Engineer: The target is shikimate kinase from Chlorobium phaeobacteroides: MKHPSLIFLTGFSGSGKSTIGPLLANSLGYDFLDLDKEIERQADKPITRIFAEEGEDHFRERERAMLESIVGRKELVVSLGGGALQNNDCFSLIISSGTMVYLHSSPLILAKRMSHKTDRPLMKGENGERLSSEEIEKKILALLEHREPRYKTAQIMVETDTKRIGTTVEELTRKIERYVRRAEKNQNSHSQTKKQSRK

The starting minibinder, 93 residues long, is: SRFADRPVENEEQGRELLAEIFEFLLELASHLDSRWASFVFDFIFHAAFAVANGEPSGIDDVEASLIFMKNLAKELKRAGAGFEKAIEMLEQV

Folding the sequences together gives this model.
């Protein structure tokens, strides 16, 4: 059963999900849940160790199981990991159970930011060269662009690159409240139209 | 071995080795299908994000990366044909 007030925040890592999520939940009067943090808490180990020690199948199963425990909740903001929509079981659960919100940030800007964070001082002559950093940037960009089609299926999208967090939260609050109200009204109208159109 | 025998005595050495490992993993991903490339990318992104947020253990992330690569090779072997180049690359780490 789909609940319009079950809100999934999607987007690339670094798009502000972890900061915007709790603020948005507070503004809506909803609860908040960070999916990756809940997975870490239940496994009692960091996410990188879960990836390394448990492998792809088991990590994707943890993602799916966590989402299944959330299905049917109302008035909840869920912050998703950057790769969660690439898990087909998770994607199916999300689109059938709640409302997706895409916190849009440019893949190019994110790729540039990530390429600098992996740069190392020891290799300054090589890693400080524009060509090496640009090669890393291209690989990150290609990976991020591969993910964006699923993010773009979201019902609600906001730009985050050029806005203060407070402005983004206000815009999202208004968009989500309008969307939830319309979705509930449409359900009532559909039921009423069905009764009236019987002949 | 390319990464496992490198001494890591402090966090700076850990971050240096981690950067080399990430470059290797990005290249490795180009030899994988979308499922496995996505898994490798998720690992890279979580480890890089932890370092960027001032997480205290570049050494721990190197250890996790070595474990990840060893287990990934095993998983790809079980996954079947089509990953021979990636497995060859992982076996030389």
């Amino acid at each position: 059963m789909k609940h319009p007030s079950l809100i999934f925040l999607t987007g690339f890592s670094g798009s502000g999900k972890s900061t915007i999520g709790p603020l948005l939940a507070n503004s809506l009067g909803y609860d908040f849940l960070d999916l990756d943090k809940e997975i870490e808490r239940q496994a009692d180990k960091p996410i990188t160790r879960i990836f390394a020690e448990e492998g792809e199948d088991h990590f994707r199963e943890r993602e799916r199981a966590m989402l299944e425990s959330i299905v049917g909740r109302k008035e909840l903001v869920v912050s998703l990991g950057g790769g969660a929509l690439q898990n087909n079981d998770c994607f199916s659960l999300i689109i059938s159970s709640g409302t997706m919100v895409y916190l849009h940030s440019s893949p190019l800007i994110l790729a540039k930011r990530m390429s600098h964070k992996t740069d190392r001082p020891l290799m300054k002559g090589e890693n400080g060269e524009r060509l090496s950093s640009e090669e890393i940037e291209k690989k990150i960009l290609a990976l991020l662009e591969h993910r964006e089609p699923r993010y773009k299926t979201a019902q609600i999208m906001v730009e985050t690159d050029t806005k203060r967090i407070g402005t983004t939260v206000e815009e999202l609050t208004r968009k989500i409240e309008r969307y939830v109200r319309r979705a509930e009204k449409n359900q009532n109208s559909h039921s009423q139209t069905k009764k009236q159109s019987r002949k | 071995s390319r990464f496992a025998d490198r001494p890591v005595e402090n966090e700076e050495q850990g971050r240096e080795l981690l950067a080399e490992i990430f470059e290797f993993l990005l290249e490795l991903a180009s030899h994988l299908d979308s499922r496995w490339a996505s898994f490798v990318f998720d690992f890279i992104f979580h480890a890089a994000f932890a370092v960027a947020n001032g997480e205290p253990s570049g050494i721990d992330d190197v250890e996790a990366s070595l474990i990840f690569m060893k287990n990934l090779a095993k998983e790809l072997k079980r996954a079947g044909a089509g990953f021979e180049k990636a497995i060859e690359m992982l076996e030389q780490v």

Where do they meet?

Analyst: The binder's second helix lies against target Phe51, Glu56, Arg60 and Arg147. Its first helix reaches target Ile136 and Lys139, and its third runs past target Arg49 and Ala52. All structures and binding effects here are computed, not measured. Every replacement is in the binder, and the contact partners I name belong to the target.

Engineer: What happens with glutamate 23 to aspartate, phenylalanine 45 to glutamine, alanine 48 to glutamine and alanine 64 to isoleucine?

Analyst: This is a better predicted binder and becomes the best design so far. Position 23 trades Ile136 for Arg130, Gln45 adds a hydrogen bond to Ser13, and the bulkier Ile64 rests against Thr48 and Arg49, which alanine only grazes. Gln48 just brushes Lys117. The credit cannot be divided among the four.

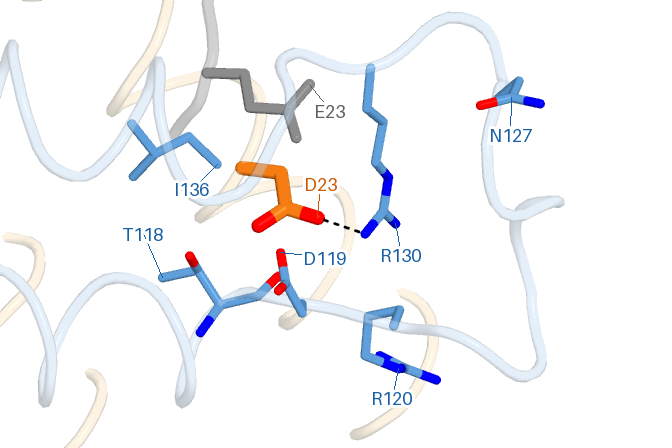
Glutamate 23 to aspartate near target Arg130 and Ile136, with the old side chain gray, the new one orange and target residues blue. Each close-up shows one of several predicted models, with close polar atoms joined by dashes; the text goes by what most predictions agree on, which may be fewer bonds.

Engineer: From there, aspartate 23 to tyrosine, arginine 35 to lysine, phenylalanine 68 to isoleucine and glutamate 75 to lysine?

Analyst: That scores far below the best design so far. Tyr23 finds new partners, including Leu122, but the binder shifts. Position 35 loses its salt bridges to Glu56 and Asp57, and position 75 its hydrogen bond to the Glu56 backbone. Releasing this acidic patch may be the cost.

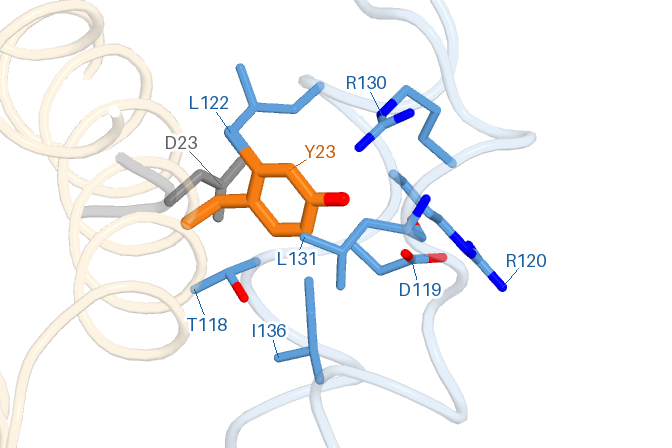
Aspartate 23 to tyrosine among target Leu122, Arg130 and Ile136.

Engineer: How about alanine 19 to aspartate with leucine 26 to phenylalanine?

Analyst: The pair is predicted to be harmless but no gain, so it is not kept. Asp19 makes a backbone hydrogen bond to Arg130, and Phe26 reaches Ile136 as well as Ile140. Extra contacts need not improve a design.

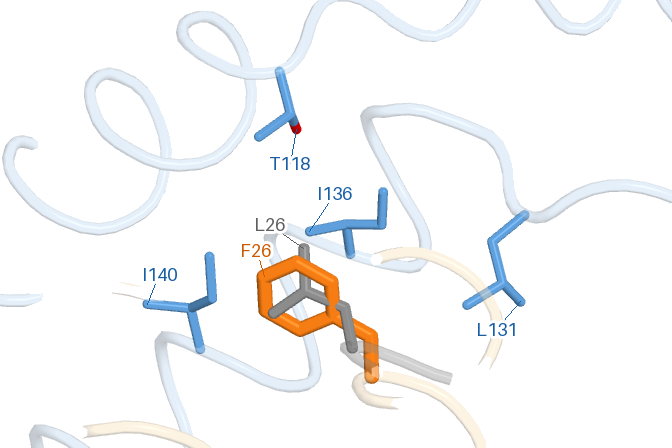
Leucine 26 to phenylalanine beside target Ile136 and Ile140.

Engineer: Alanine 19 to valine, serine 34 to methionine, phenylalanine 39 to threonine and aspartate 42 to tryptophan?

Analyst: The result is a poorer predicted binder. Trp42 lies against Ile47, Phe51 and Phe59 but cannot replace aspartate's salt bridges to Arg60 and Arg147. The smaller Thr39 hydrogen-bonds to Glu56 and loses Gly55, and the binder moves. Lost charge pairing is a plausible cause, though not isolated.

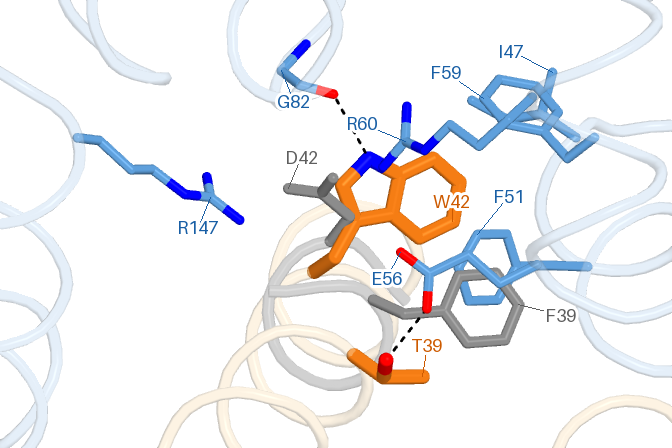
Aspartate 42 to tryptophan and phenylalanine 39 to threonine near target Phe51, Glu56, Arg60 and Arg147.

Engineer: What about serine 34 to proline and alanine 50 to lysine?

Analyst: This variant scores slightly above the best design so far, and both replacements carry forward. Pro34 sits against His146 as serine does, while Lys50 only skims Thr48. Those contacts explain little, although proline may steady the start of the second helix.

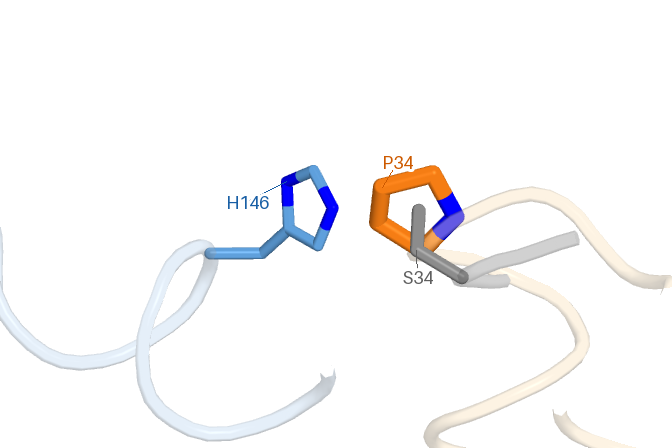
Serine 34 to proline beside target His146.

Engineer: And glutamine 45 to methionine with glutamate 75 to glutamine?

Analyst: Together they are predicted to be slightly harmful. Met45 keeps Met114 but loses Ser13. Gln75 preserves the contact with Gly55 and the hydrogen bond to the Glu56 backbone, though it removes a charge. Either could account for the small decline.

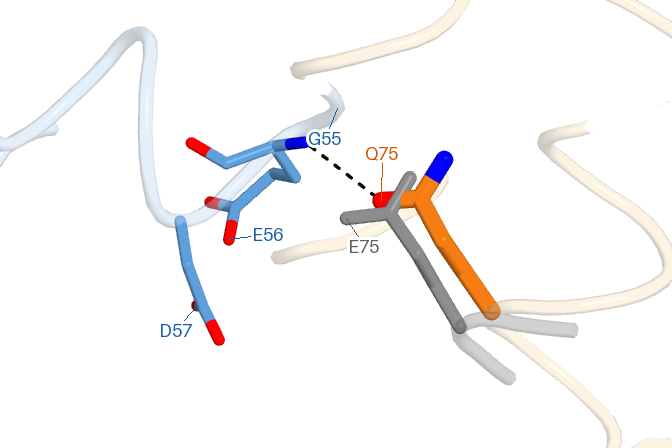
Glutamate 75 to glutamine near target Gly55, Glu56 and Asp57.

Engineer: Alanine 19 to tryptophan and serine 38 to glutamine?

Analyst: The variant scores about level and is set aside. Trp19 covers Arg120, Pro121 and Met123, and Gln38 keeps a hydrogen bond to Arg147 while adding one to the Leu143 backbone. Binder Asp23 loses its salt bridge to Arg130, perhaps offsetting those gains.

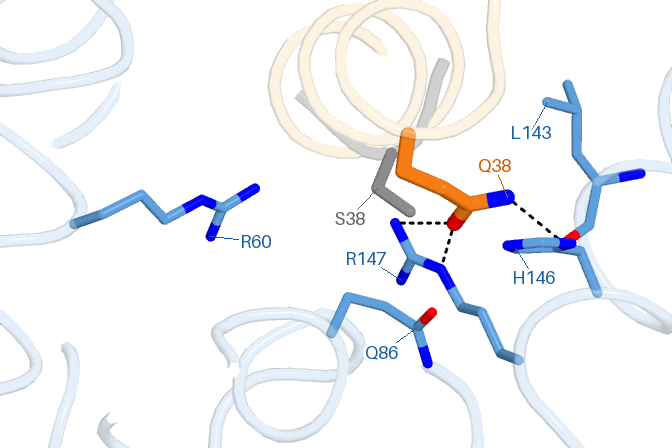
Serine 38 to glutamine near target Leu143, His146 and Arg147.

Engineer: What of leucine 26 to glutamine, tryptophan 36 to arginine, phenylalanine 39 to histidine and glutamine 45 to threonine?

Analyst: They make a poorer predicted binder. Gln26 exchanges leucine's nonpolar packing, including Leu131 and Ile136, for hydrogen bonds to Lys117 and the Met114 backbone. Arg36 leaves Glu56, His39 loses Gly55, Thr45 loses Ser13, and the binder repositions. Polar contacts seem a poor substitute for this packing.

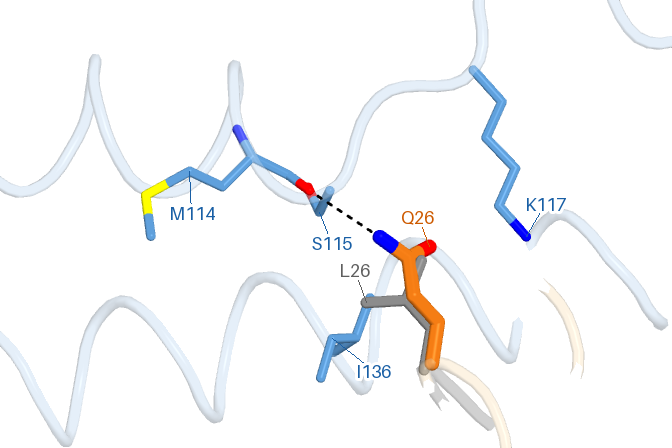
Leucine 26 to glutamine near target Met114, Lys117 and Ile136, with the old binder laid onto the new pose.

Engineer: Serine 30 to aspartate with arginine 35 to lysine?

Analyst: Predicted binding is about unchanged, so this variant is not adopted. Asp30 forms a salt bridge with Lys139, which serine hardly reaches. Lys35 retains the bridges to Glu56 and Asp57, suggesting that either positive side chain can serve there.

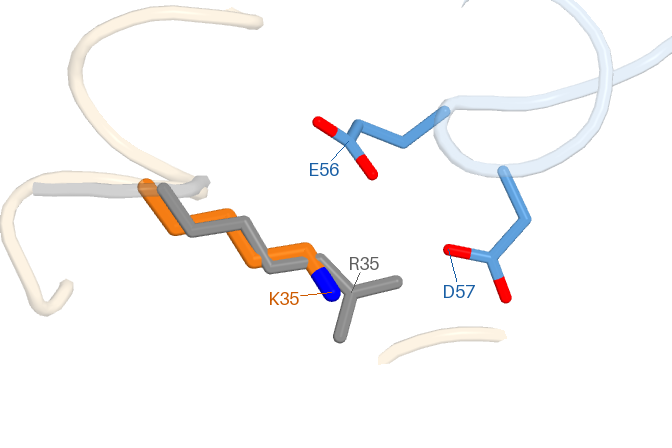
Arginine 35 to lysine facing target Glu56 and Asp57.

Engineer: Suppose arginine 35 to lysine comes with serine 38 to aspartate?

Analyst: That scores slightly below the best design so far. Lys35 again holds its bridges, and Asp38 turns serine's hydrogen bond with Arg147 into a salt bridge. Binder Asp42 already pairs with that arginine, so a second acid nearby may crowd negative charges together.

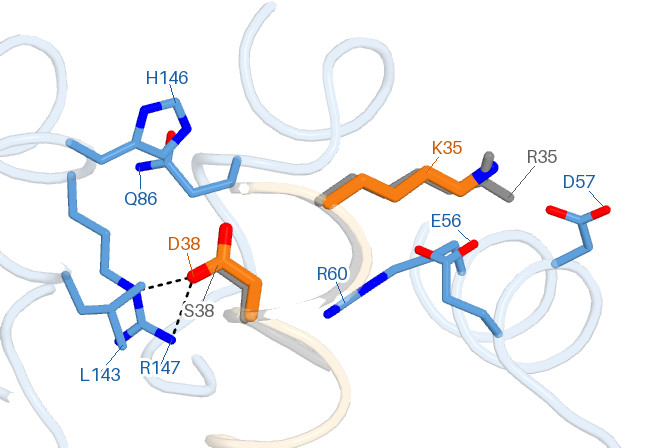
Serine 38 to aspartate and arginine 35 to lysine near target Arg147, Glu56 and Asp57.

Engineer: And arginine 35 to lysine with phenylalanine 43 to leucine?

Analyst: This pair is predicted to be harmful. Both positions keep their partners, with Leu43 still against Thr48 and Phe51, but the binder shifts and its Asp23 loses Arg130. Since Lys35 appears in a neutral variant, I suspect leucine fits Phe51 less well than an aromatic ring does.

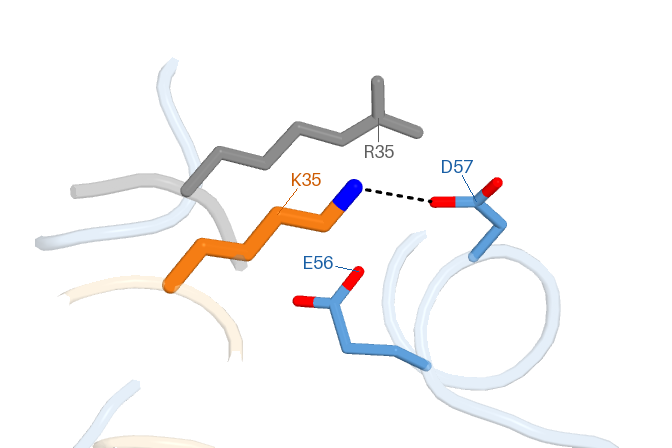
Arginine 35 to lysine beside target Glu56 and Asp57.

Engineer: Glutamine 45 to methionine and glutamine 48 to serine?

Analyst: They are predicted to be harmless, without earning a place. Met45 touches both Ser13 and Met114 this time, and Ser48 stays against Lys117, adding a backbone hydrogen bond. Preserved packing may explain the tolerance.

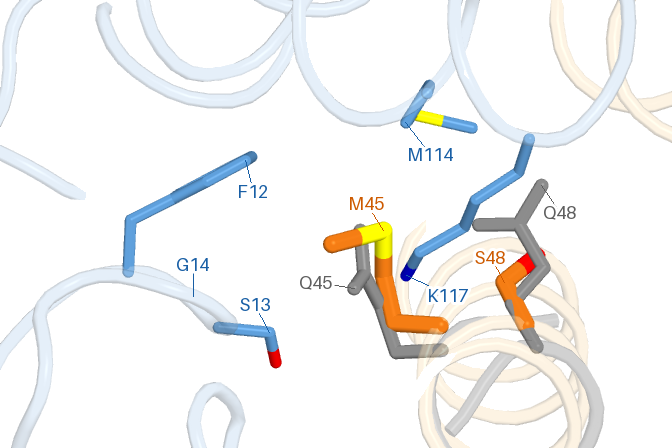
Glutamine 45 to methionine and glutamine 48 to serine near target Ser13, Met114 and Lys117.

Engineer: How does leucine 26 to tyrosine fare with serine 38 to aspartate?

Analyst: It is a poorer predicted binder. Tyr26 keeps Ile136 but trades Met114, Leu131 and Lys139 for Thr118 and Ile140, while Asp38 again pairs with Arg147. Binder Asp23 loses Arg130 and its bond to Leu131, so the larger, hydroxyl-bearing ring may disturb the first helix's fit.

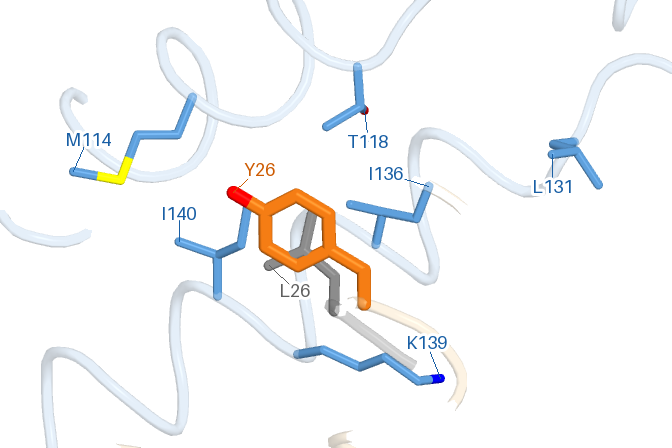
Leucine 26 to tyrosine among target Thr118, Leu131, Ile136 and Ile140.

Engineer: Glutamate 27 to aspartate, phenylalanine 41 to leucine, glutamine 45 to histidine and glutamate 63 to tyrosine?

Analyst: The set scores below the best design so far. Asp27 keeps the salt bridge to Lys139, but Leu41 no longer reaches Ile140, His45 loses Met114, and Tyr63 gives up a faint contact with Arg49. Thinner hydrophobic packing is one possible reason.

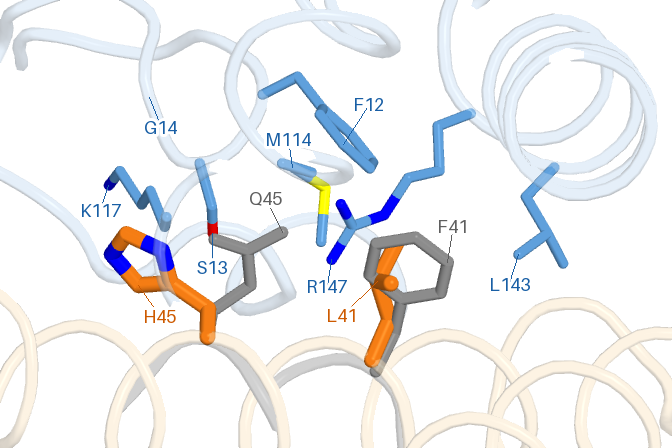
Phenylalanine 41 to leucine and glutamine 45 to histidine near target Phe12, Ser13, Met114 and Leu143.

Engineer: What about tryptophan 36 to aspartate with glutamine 48 to serine?

Analyst: That is a far poorer predicted binder. Binder position 36 loses its packing against Glu56, and Ser48 only grazes Lys117. Ser48 is tolerated alongside Met45, so suspicion falls on the aspartate, which removes a broad ring and may be repelled by the target's acidic patch.

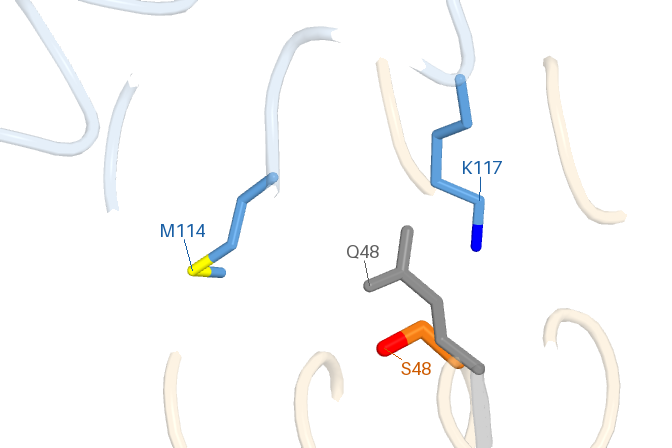
Glutamine 48 to serine near target Met114 and Lys117.

Engineer: Alanine 19 to serine, leucine 26 to tyrosine, arginine 35 to lysine and phenylalanine 83 to tyrosine?

Analyst: The combination is predicted to be harmful. Ser19 gains hydrogen bonds to Arg120, Lys35 keeps its bridges, and Tyr83 has no lasting partner. Tyr26 again gives up Met114, Leu131 and Lys139 as binder Asp23 loses Arg130, which strengthens the suspicion of tyrosine there without proving it.

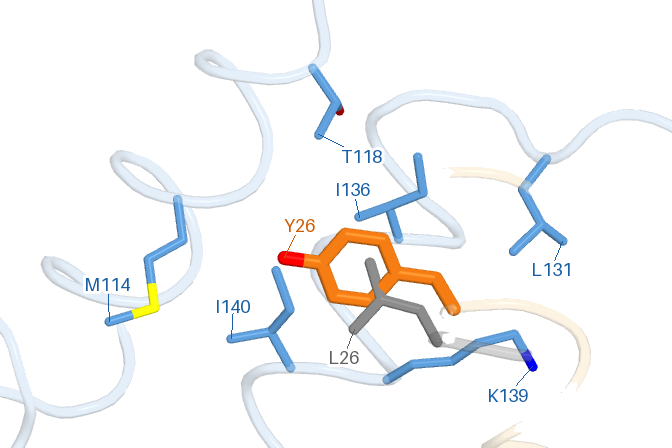
Leucine 26 to tyrosine near target Met114, Leu131, Ile136 and Ile140.

Engineer: Tryptophan 36 to histidine and aspartate 42 to leucine?

Analyst: This variant scores below the best design so far. His36 loses Glu56. Leu42 still touches Phe51 but forfeits the salt bridges to Arg60 and Arg147 and a hydrogen bond to the Gly83 backbone, and the binder shifts. A nonpolar side chain probably suits those arginines poorly, though the missing tryptophan may also matter.

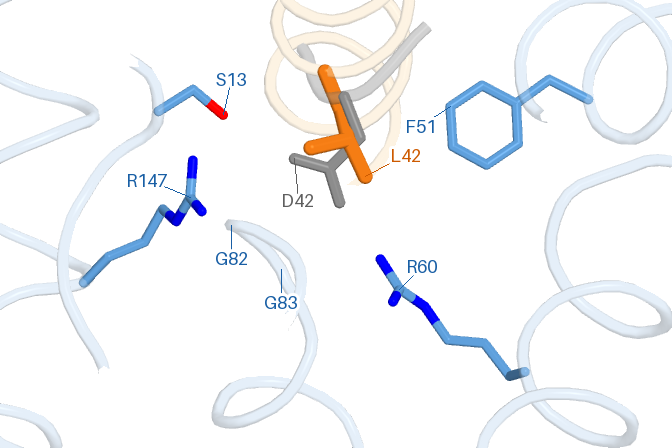
Aspartate 42 to leucine among target Phe51, Arg60, Gly83 and Arg147.

Engineer: How about serine 30 to aspartate with proline 56 to glutamine?

Analyst: The pair is predicted to be slightly helpful, and both are kept. Asp30 bridges to Lys139, and Gln56, in a binder loop, hydrogen-bonds to Thr48 where proline has no steady partner. Asp30 brings no gain alongside Lys35, so Gln56 may contribute, but neither appears alone.

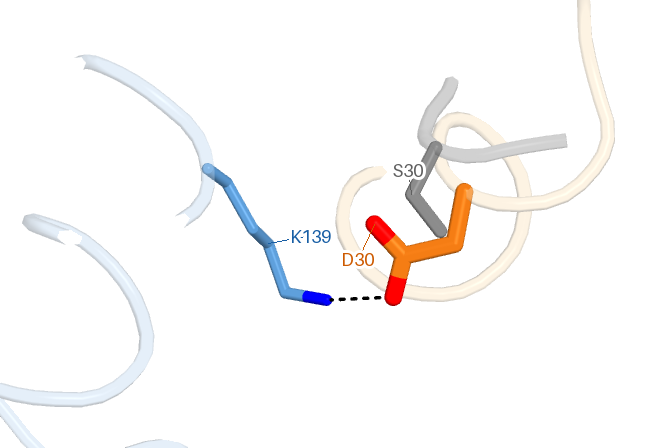
Serine 30 to aspartate beside target Lys139.

Engineer: Which design is best overall?

Analyst: That one, a far better predicted binder than the start. It carries Asp23, Asp30, Pro34, Gln45, Gln48, Lys50, Gln56 and Ile64, and its interface is modelled with confidence.

Its sequence is: SRFADRPVENEEQGRELLAEIFDFLLELADHLDPRWASFVFDFIQHAQFKVANGEQSGIDDVEISLIFMKNLAKELKRAGAGFEKAIEMLEQV

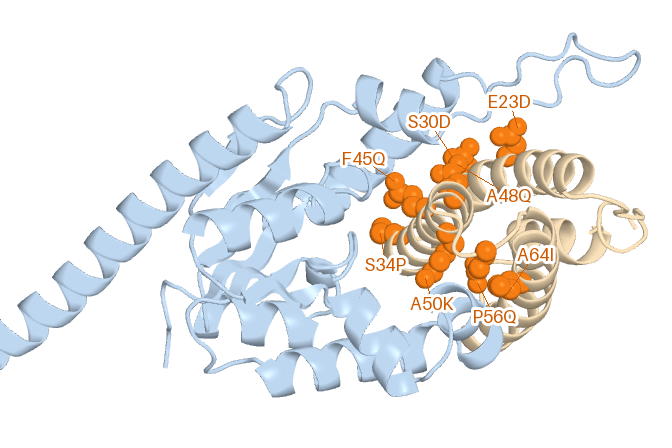
The whole final complex, with the target pale blue, the binder pale orange and side chains that differ from the start as orange spheres.

Engineer: So what does this target want from a binder?

Analyst: The predictions favor a second helix that matches charges and supplies aromatic packing. That means an acid at binder position 42 for target Arg60 and Arg147, a positive side chain at 35 for Glu56 and Asp57, and a neutral hydrogen-bonding one at 38. Binder Trp36 covers Glu56, Phe39 and Phe43 meet target Phe51, and Phe41 lies against target Phe12, Ile140 and Leu143.

On the first helix, they favor leucine or phenylalanine at 26, with acids at 23, 27 and 30 facing target Arg130 and Lys139. Binder Gln45 near Ser13, Gln56 and Ile64 near Thr48, and Pro34 all belong to improved variants, though none is isolated.

They disfavor variants that remove the acid at 42, replace the tryptophan at 36, especially with aspartate, shrink the interface phenylalanines, or put tyrosine or glutamine at 26. These preferences are inferred from combined replacements, in which new contacts at the edge repeatedly fail to make up for losses at the center.